The target was a bacterial hemerythrin domain-containing protein.

Target sequence: MTAAQSLDEPGCNTDDMLMVHGLMRLVFRDAEKLVRAAGPGDPERASTLGQHVLEIADGLHRHHTGEDQLLWDQLSSKSPGCAIHVGLMKRQHAAMGEALDRAEEAAAAWQRQPDEAHRAAVLASLENVNALLNEHLGDEERLILPTAGQVFTQREWNRLGDHGRAAIPKNRMFIQLGFILDSMPPDVGRQFLAEALPAPARVLYRLIGRRQYIAHRRRVYGALA

Starting minibinder sequence: RHRRFRRLARRLKDLYDRLKRDDDDDDDDTTSILQFLEHLLHLVESGDIDAIFDALVDVLFNSDDDSDFYSANSDDYFEIVELLAAAYLEDDD

This is the structural model for those sequences.
Amino acid sequence: MTAAQSLDEPGCNTDDMLMVHGLMRLVFRDAEKLVRAAGPGDPERASTLGQHVLEIADGLHRHHTGEDQLLWDQLSSKSPGCAIHVGLMKRQHAAMGEALDRAEEAAAAWQRQPDEAHRAAVLASLENVNALLNEHLGDEERLILPTAGQVFTQREWNRLGDHGRAAIPKNRMFIQLGFILDSMPPDVGRQFLAEALPAPARVLYRLIGRRQYIAHRRRVYGALA
Amino acid sequence: RHRRFRRLARRLKDLYDRLKRDDDDDDDDTTSILQFLEHLLHLVESGDIDAIFDALVDVLFNSDDDSDFYSANSDDYFEIVELLAAAYLEDDD
């Protein structure tokens, strides 16, 4: 039986990042599909899906901001050989930030004028975001996470996760948790909950939060729910 | 809606009174949970269910690595969650 690794020795488990990436892949892929399937001239779908796009874009902005603030400088210091990869991540974050800004502008415009031209602009913006996102997440998982897992202590790595959780708007916590769990097999999701959340929080999600997520998902996904 | 809030407020007040009676020793952990319950009771009186969940998320999900306060009060927070869940689910029937 292997002894548990010390919180203060080099080495950490980076699987929480993979779970956040799974969430992001899921919600942006599905947002593109939902906008594509939306009917022409449908103010209710424009209002609902436009708001959804704004919310997931905000979440991705915050995720990248946390990495920009807490991850890159430490990684470059602990592993100078990673500096070229960190440079690539920063450039990809800047490009994605601009793409997200355009998607937010398009979504807000569609909510105000729910016509086909505005829907098509949202769709095009999401296609661009998804292309950039899939490339960026793949590069980060391949080029960053293995080295981060070797050189960060678990305590240092936990600060990034703690910052990420604190950045989630309180009224989005259950929604985001529901999407994270839907992005993974059920047994993996149950283990994630047991490791990440204390018992009262797990019960709060099971009895109340999951119901709120399902209702939110039905509203956003409609027929594709 | 009024029924679940009235019932919830009564149950939270009963919990508060029970914990207050047992807190004759000025335990810091008990004082903190009593303050949280006072906050919850105010929120229930205003009928702001979203603020109630925001307060719970703040306490239960946003603890740092040194969450001894949270661990020491786990049973009391568990009871609060159960009371809120029972009240919340009454309107689904």
């Amino acid at each position: 039986m292997t002894a548990a690794q010390s919180l203060d020795e080099p080495g950490c488990n980076t699987d929480d990042m993979l779970m956040v990436h799974g969430l992001m892949r899921l919600v942006f892929r599905d947002a593109e599909k939902l906008v594509r399937a939306a009917g022409p001239g449908d103010p209710e779908r424009a209002s609902t899906l436009g708001q959804h796009v704004l919310e997931i874009a905000d979440g991705l902005h915050r995720h990248h901001t946390g990495e920009d603030q807490l991850l890159w400088d430490q990684l470059s210091s602990k592993s100078p050989g990673c500096a070229i990869h960190v440079g690539l991540m920063k450039r990809q974050h800047a490009a994605m930030g601009e793409a997200l800004d355009r998607a937010e502008e398009a979504a807000a415009a569609w909510q105000r004028q729910p016509d086909e031209a505005h829907r098509a602009a949202v769709l095009a913006s999401l296609e661009n975001v998804n292309a950039l996102l899939n490339e960026h997440l793949g590069d980060e998982e391949r080029l960053i996470l293995p080295t981060a897992g070797q050189v960060f202590t678990q305590r240092e790595w936990n600060r990034l996760g703690d910052h990420g959780r604190a950045a989630i708007p309180k009224n989005r916590m259950f929604i985001q948790l529901g999407f994270i769990l839907d992005s993974m097999p059920p047994d993996v999701g149950r283990q994630f909950l047991a490791e990440a959340l204390p018992a009262p929080a797990r019960v709060l999600y099971r009895l109340i939060g999951r119901r709120q997520y399902i209702a939110h998902r039905r509203r956003v996904y409609g027929a594709l729910a | 809606r009024h029924r679940r809030f009235r019932r919830l407020a009564r149950r939270l007040k009963d919990l508060y009174d029970r914990l207050k009676r047992d807190d004759d020793d000025d335990d810091d952990d008990t004082t903190s949970i009593l303050q949280f319950l006072e906050h919850l009771l105010h929120l229930v009186e205003s009928g702001d269910i979203d603020a109630i969940f925001d307060a719970l998320v703040d306490v239960l999900f946003n603890s740092d690595d040194d969450s001894d306060f949270y661990s020491a009060n786990s049973d009391d927070y568990f009871e609060i969650v159960e009371l809120l869940a029972a009240a919340y689910l009454e309107d689904d029937d």

All structures and binding changes described here were computed for each variant, and none was measured.

## Trial 1: Position 78

Binder Phe78, which lay against target Pro200 and Val203 from helix 5, was changed to Val. Predicted affinity increased greatly, making this variant the baseline. Val78 kept both contacts and added target Ala199, while binder Leu60 reached target Leu204. The smaller side chain probably let the nonpolar surfaces fit more closely.

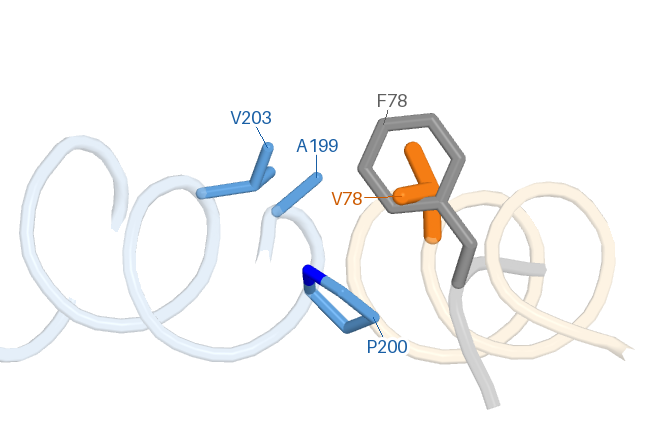
Binder Phe78 to Val beside target Ala199, Pro200 and Val203, with the old side chain gray, the new one orange and target residues blue. Here and below, any dashes link polar atoms that lie close in one sampled model; the text counts only contacts that most of the models share.

## Trial 2: Positions 31 and 74

Thr31 to Lys in helix 2 accompanied Ser74 to Ile in helix 5. Thr31 had no steady target contact, and Ser74 only grazed target Ala199 and Pro200. The variant scored far below the baseline and was discarded. It could not be placed reliably on the target, leaving the cause unresolved.

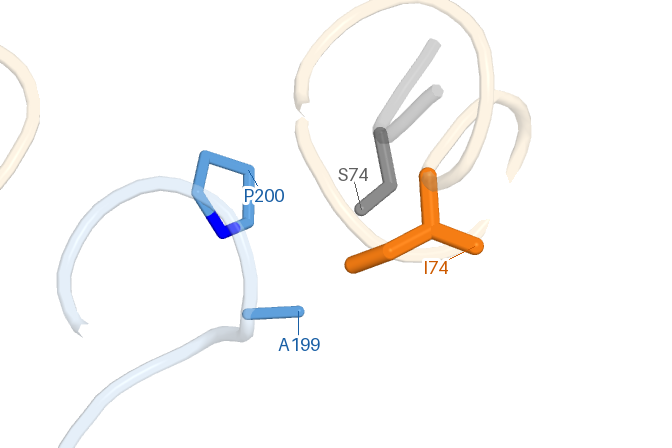
Ser74 to Ile, with target Ala199 and Pro200.

## Trial 3: Positions 85 and 88

Ala85 to Lys and Tyr88 to Trp altered helix 5, where both original residues met target Ile208 and Ala85 also met Leu207. Predicted binding was greatly reduced, and neither substitution was kept. No dependable complex emerged. A long, charged lysine may have suited this hydrophobic patch poorly, though the bulkier tryptophan could also have interfered.

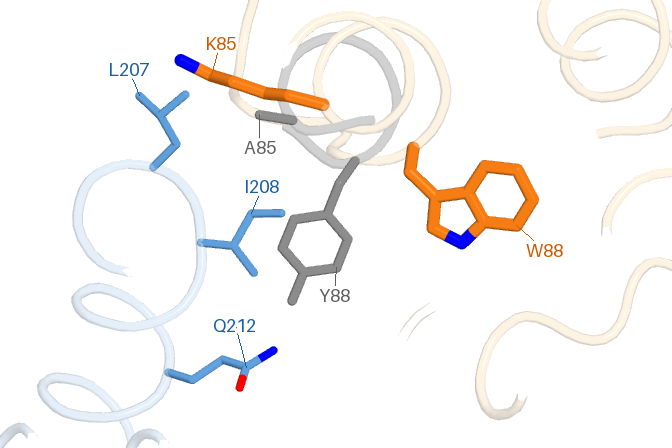
Ala85 to Lys and Tyr88 to Trp, with target Leu207, Ile208 and Gln212.

## Trial 4: Positions 53 and 57

In helix 3, Phe53 to Ile was paired with Val57 to Ile. Phe53 had touched target Ile208, and Val57 target Met173 and Phe174. The variant was predicted to bind more tightly and became the baseline. Ile53 now met target Phe174, while Ile57 retained the valine's partners. Together, the branched side chains may have fitted better around that aromatic ring.

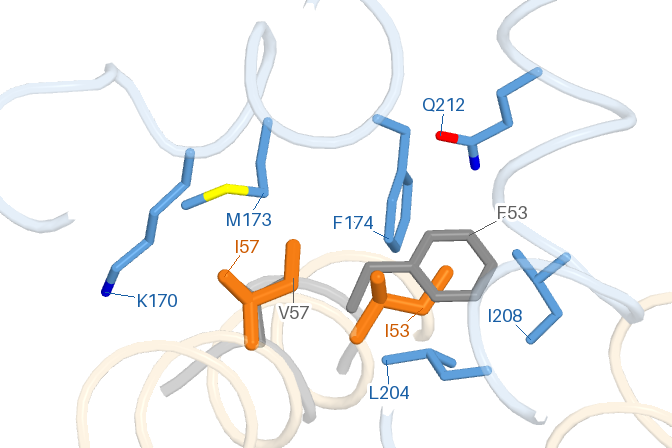
Phe53 to Ile and Val57 to Ile, with target residues including Met173, Phe174 and Ile208.

## Trial 5: Positions 14, 19 and 64

Asp14 to Arg and Leu19 to Val in helix 1 joined Asp64 to Ala in helix 4, all at positions without steady target contacts. Predicted binding was essentially unchanged, so the baseline stayed. The replacements also remained clear of the target, which probably explained their neutrality.

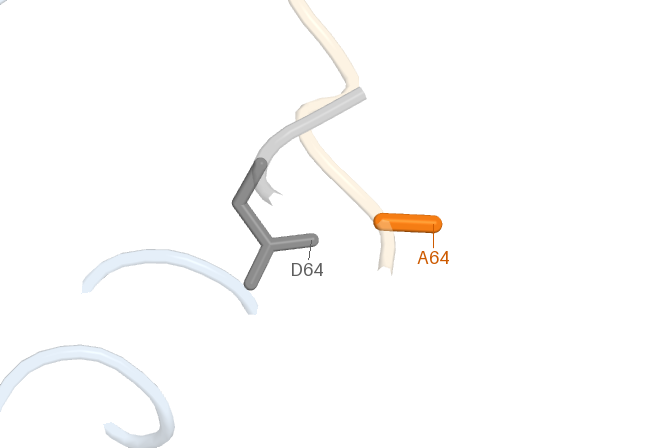
Asp64 to Ala, with the old binder laid onto the new pose and no target residue close enough to draw.

## Trial 6: Positions 82 and 88

Glu82 to Trp and Tyr88 to His were tested in helix 5. Glu82 had brushed target Val203 and Leu207, while Tyr88 contacted target Ile208 and hydrogen-bonded to Gln212. Predicted affinity decreased sharply, and the pair was dropped. Trp82 engaged the glutamate's neighbors more fully, and His88 kept the Ile208 contact but lacked the hydrogen bond. That loss, or crowding by tryptophan, may have been responsible.

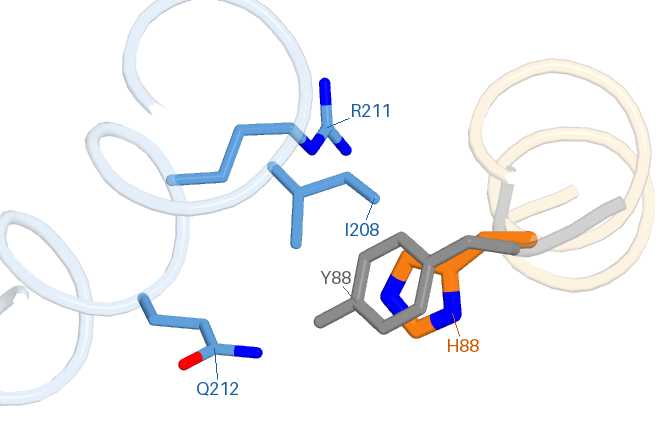
Tyr88 to His, with target Ile208, Arg211 and Gln212.

## Trial 7: Positions 53 and 64

Ile53 to Glu replaced a partner of target Phe174, while Asp64 to Glu lay outside the interface. This design ranked worse and was not retained. Glu53 hydrogen-bonded to target Gln212 but left Phe174, binder Leu89 lost target Arg211, and Glu64 made no steady contact. The new polar bond probably failed to compensate for the lost packing.

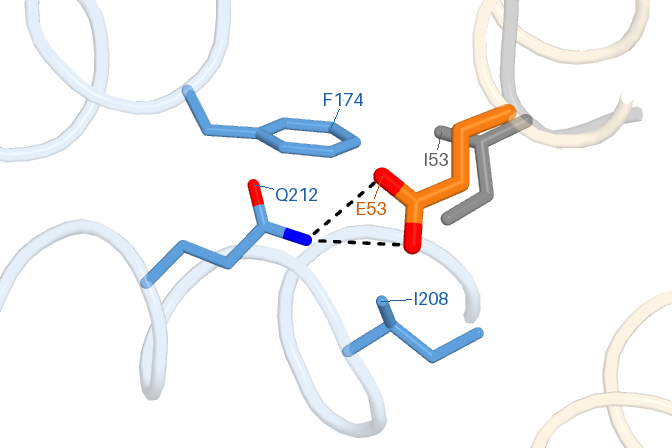
Ile53 to Glu, with target Phe174, Ile208 and Gln212.

## Trial 8: Positions 56, 81 and 84

Leu56 to Arg in helix 3 was combined with Val81 to Pro and Leu84 to Val in helix 5. On the target, Leu56 had contacted Leu204, Val81 both Val203 and Leu204, and Leu84 Ile208. The combination ranked far worse and was set aside. Its binding position was uncertain, but a buried charge, a helix-disrupting proline and a shortened side chain were each plausible causes.

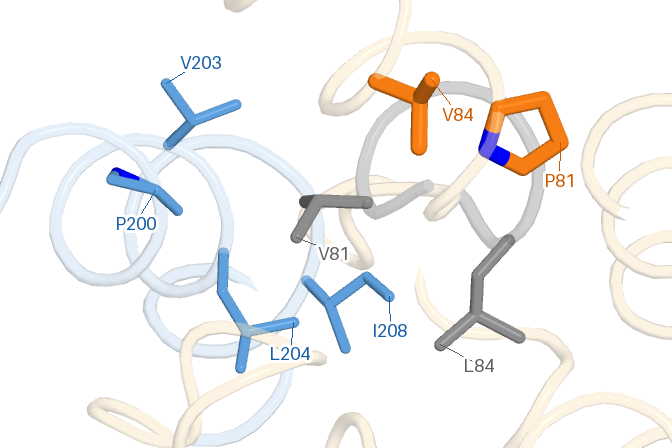
Val81 to Pro and Leu84 to Val, laid onto the earlier pose beside target Pro200, Val203, Leu204 and Ile208.

## Trial 9: Position 75

Asp75 to Pro changed a helix 5 residue with no lasting target contact. The variant scored level with the baseline, which was retained. Pro75 stayed off the target, but binder Ala72 and Asn73 reached target Pro198, and Asn73 hydrogen-bonded to the backbone of target Ala199. Binder Val78 lost target Val203, perhaps offsetting those gains.

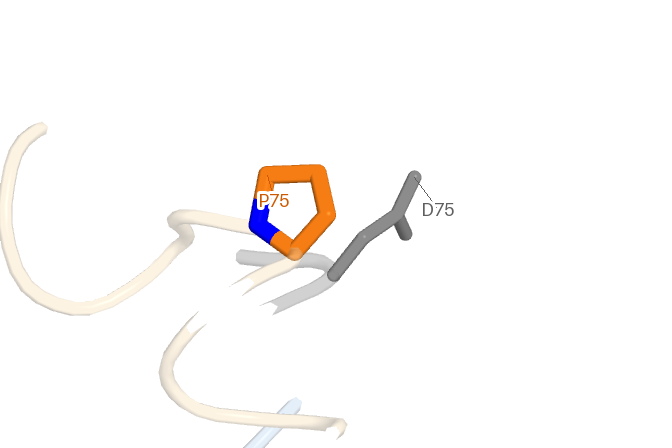
Asp75 to Pro, with no target residue close enough to draw.

## Trial 10: Position 56

Leu56 to Gly removed a helix 3 side chain that rested on target Leu204. Weaker binding was predicted, so leucine stayed. Gly56 scarcely reached Leu204, and binder Ile53 and Leu84 lost target Phe174 and Ile208, respectively. Binder Phe61 gained target Leu204, and binder Phe69 met target Pro198 and Pro200, but this rearrangement apparently could not replace the leucine's packing.

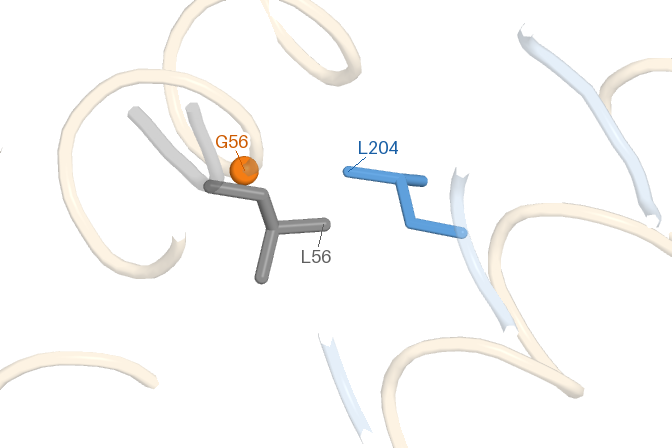
Leu56 to Gly, with target Leu204.

## Trial 11: Positions 54, 65 and 74

Asp54 to Leu in helix 3 and Asp65 to Phe in helix 4 accompanied Ser74 to Ile. Asp54 had touched target Lys170, Asp65 had no steady partner, and Ser74 skimmed target Ala199 and Pro200. Predicted binding improved, and all three entered the baseline.

Leu54 contacted target Lys170 and Asn171, Ile74 and binder Val81 settled against target Pro200, and Phe65 remained off the interface. Binder Val78 lost target Val203. Added nonpolar contact probably helped, although no substitution was isolated. The tolerance of Ile74 here suggested that Thr31 to Lys had caused the decrease in trial 2, though the baselines differed.

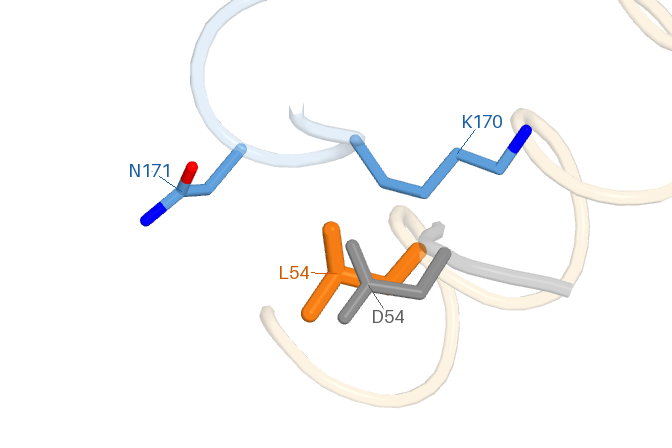
Asp54 to Leu, with target Lys170 and Asn171.

## Trial 12: Positions 60, 66 and 89

Leu60 to Phe, Asp66 to Met and Leu89 to Asp spanned helices 3 to 5. Leu60 had met target Pro200 and Ala201, Leu89 met target Arg211, and Asp66 lacked a steady contact. Predicted affinity held steady, and none was adopted. Phe60 kept the leucine's partners, Met66 reached target Pro198, and Asp89 formed a salt bridge with Arg211. Binder Val81 lost Pro200, so gains and losses may have balanced.

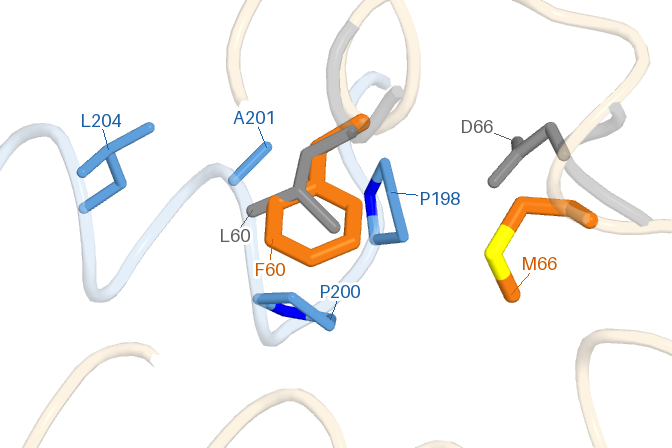
Leu60 to Phe and Asp66 to Met, with target Pro198, Pro200, Ala201 and Leu204.

## Trial 13: Position 89

Leu89 to Asp was then tested alone, replacing the nonpolar contact with target Arg211. The design ranked about the same, leaving the baseline in place. The salt bridge formed again, and binder Tyr88 also touched Arg211. Pairing these charges may have repaid little more than the cost of displacing their water.

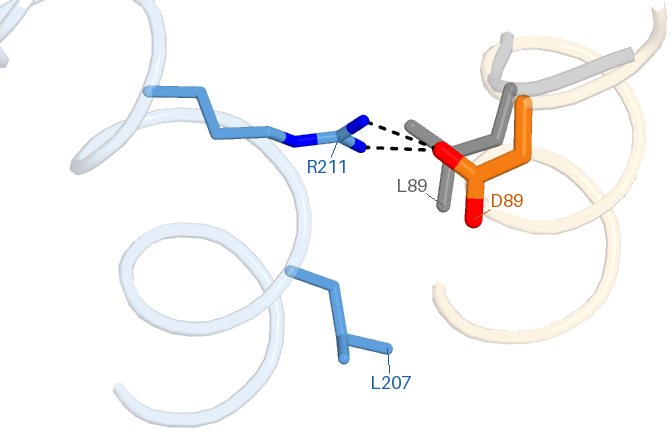
Leu89 to Asp, with target Leu207 and Arg211.

## Trial 14: Position 70

Tyr70 to Gly removed a helix 4 ring that had touched target Pro198 in the starting design but no longer did so steadily. Predicted binding was unaffected, and tyrosine was kept. Gly70 made no stable contact either, suggesting that the ring was dispensable.

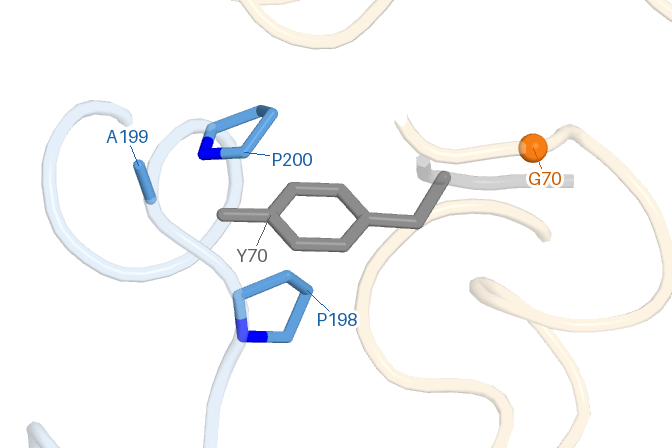
Tyr70 to Gly, with target Pro198, Ala199 and Pro200.

## Trial 15: Positions 36 and 66

Phe36 to Leu in helix 2 joined Asp66 to Met in helix 4; neither original residue consistently touched the target. The variant scored on a par with the baseline and was not carried forward. Leu36 stayed clear, whereas Met66 reached target Arg165, Leu197 and Pro198. Binder Phe69 also met the latter two, and binder Leu60 met target Leu204. These added contacts did not explain the flat result.

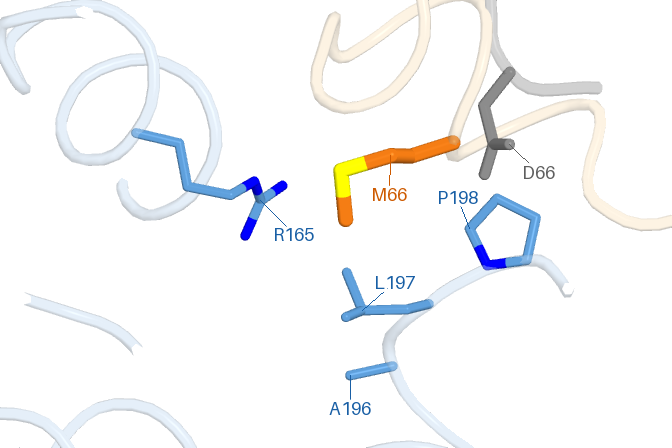
Asp66 to Met, with target Arg165, Ala196, Leu197 and Pro198.

## Trial 16: Position 69

Phe69 to Pro replaced a helix 4 residue lacking a steady target partner in the baseline. Predicted affinity showed no clear change, and the baseline stood. Pro69 likewise stayed off the target, so any backbone distortion probably spared the interface.

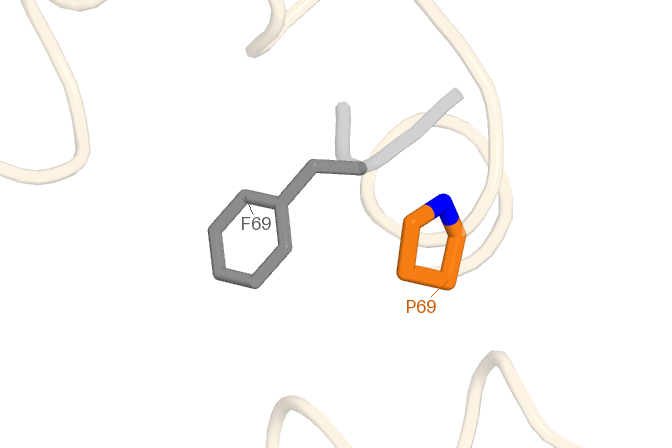
Phe69 to Pro, with no target residue close enough to draw.

## Trial 17: Position 81

Val81 to Phe enlarged a helix 5 side chain nestled against target Pro200, Val203 and Leu204. The variant was predicted to bind much more weakly and was rejected. Phe81 kept those partners, but binder Ile53, Tyr77 and Val78 lost target Phe174, Pro200 and Ala199, respectively. Although Val78 regained target Val203 and binder Tyr88 lay against target Gln212, the ring probably wedged the surfaces out of alignment.

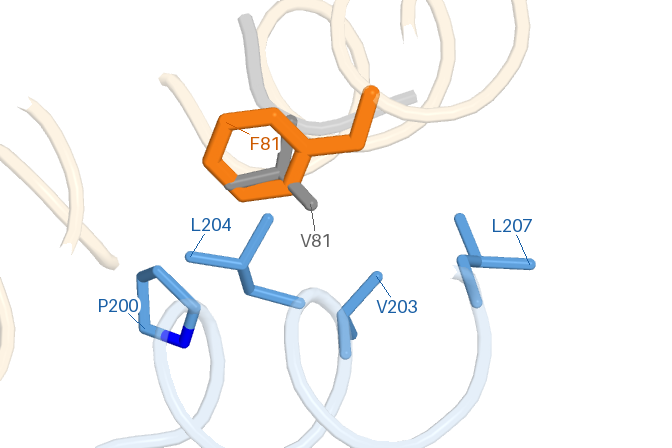
Val81 to Phe, with target Pro200, Val203, Leu204 and Leu207.

## The resulting design

The best design came from trial 11 and scored far above the start, with a confidently predicted interface. It carried Phe53 to Ile, Asp54 to Leu, Val57 to Ile, Asp65 to Phe, Ser74 to Ile and Phe78 to Val.

Final sequence: RHRRFRRLARRLKDLYDRLKRDDDDDDDDTTSILQFLEHLLHLVESGDIDAIILALIDVLFNSDFDSDFYSANIDDYVEIVELLAAAYLEDDD

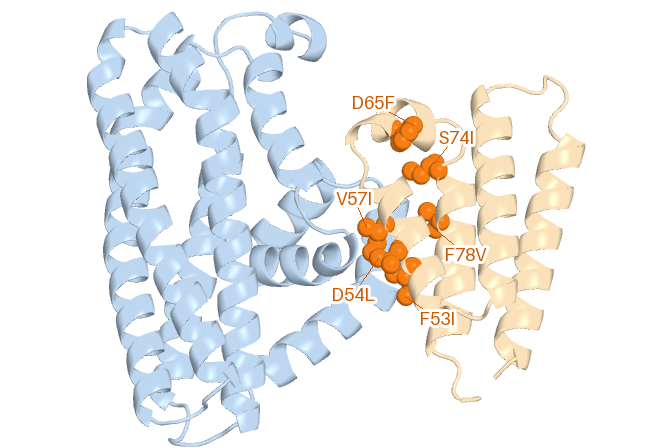
The final complex, with the target pale blue, the binder pale orange and side chains differing from the start as orange spheres.

The predictions favored closely fitted hydrophobic side chains on binder helices 3 and 5. On helix 3, Ile53, Ile57 and Phe61 surrounded target Phe174, Leu54 met target Lys170, and Leu56 covered target Leu204. On helix 5, compact valines at 78 and 81, with Ile74 nearby, suited the surface around target Pro200. Leu84, Ala85 and Tyr88 covered target Ile208, with the tyrosine also hydrogen-bonding to target Gln212.

The predictions disfavored aromatic bulk at binder positions 78 and 81 and removal of the side chain at 56. Less certainly, because other substitutions accompanied them, charges at 53, 56 or 85, proline at 81 and replacement of Tyr88 appeared best avoided. Extra contacts from helix 4 and a salt bridge to target Arg211 offered no predicted advantage.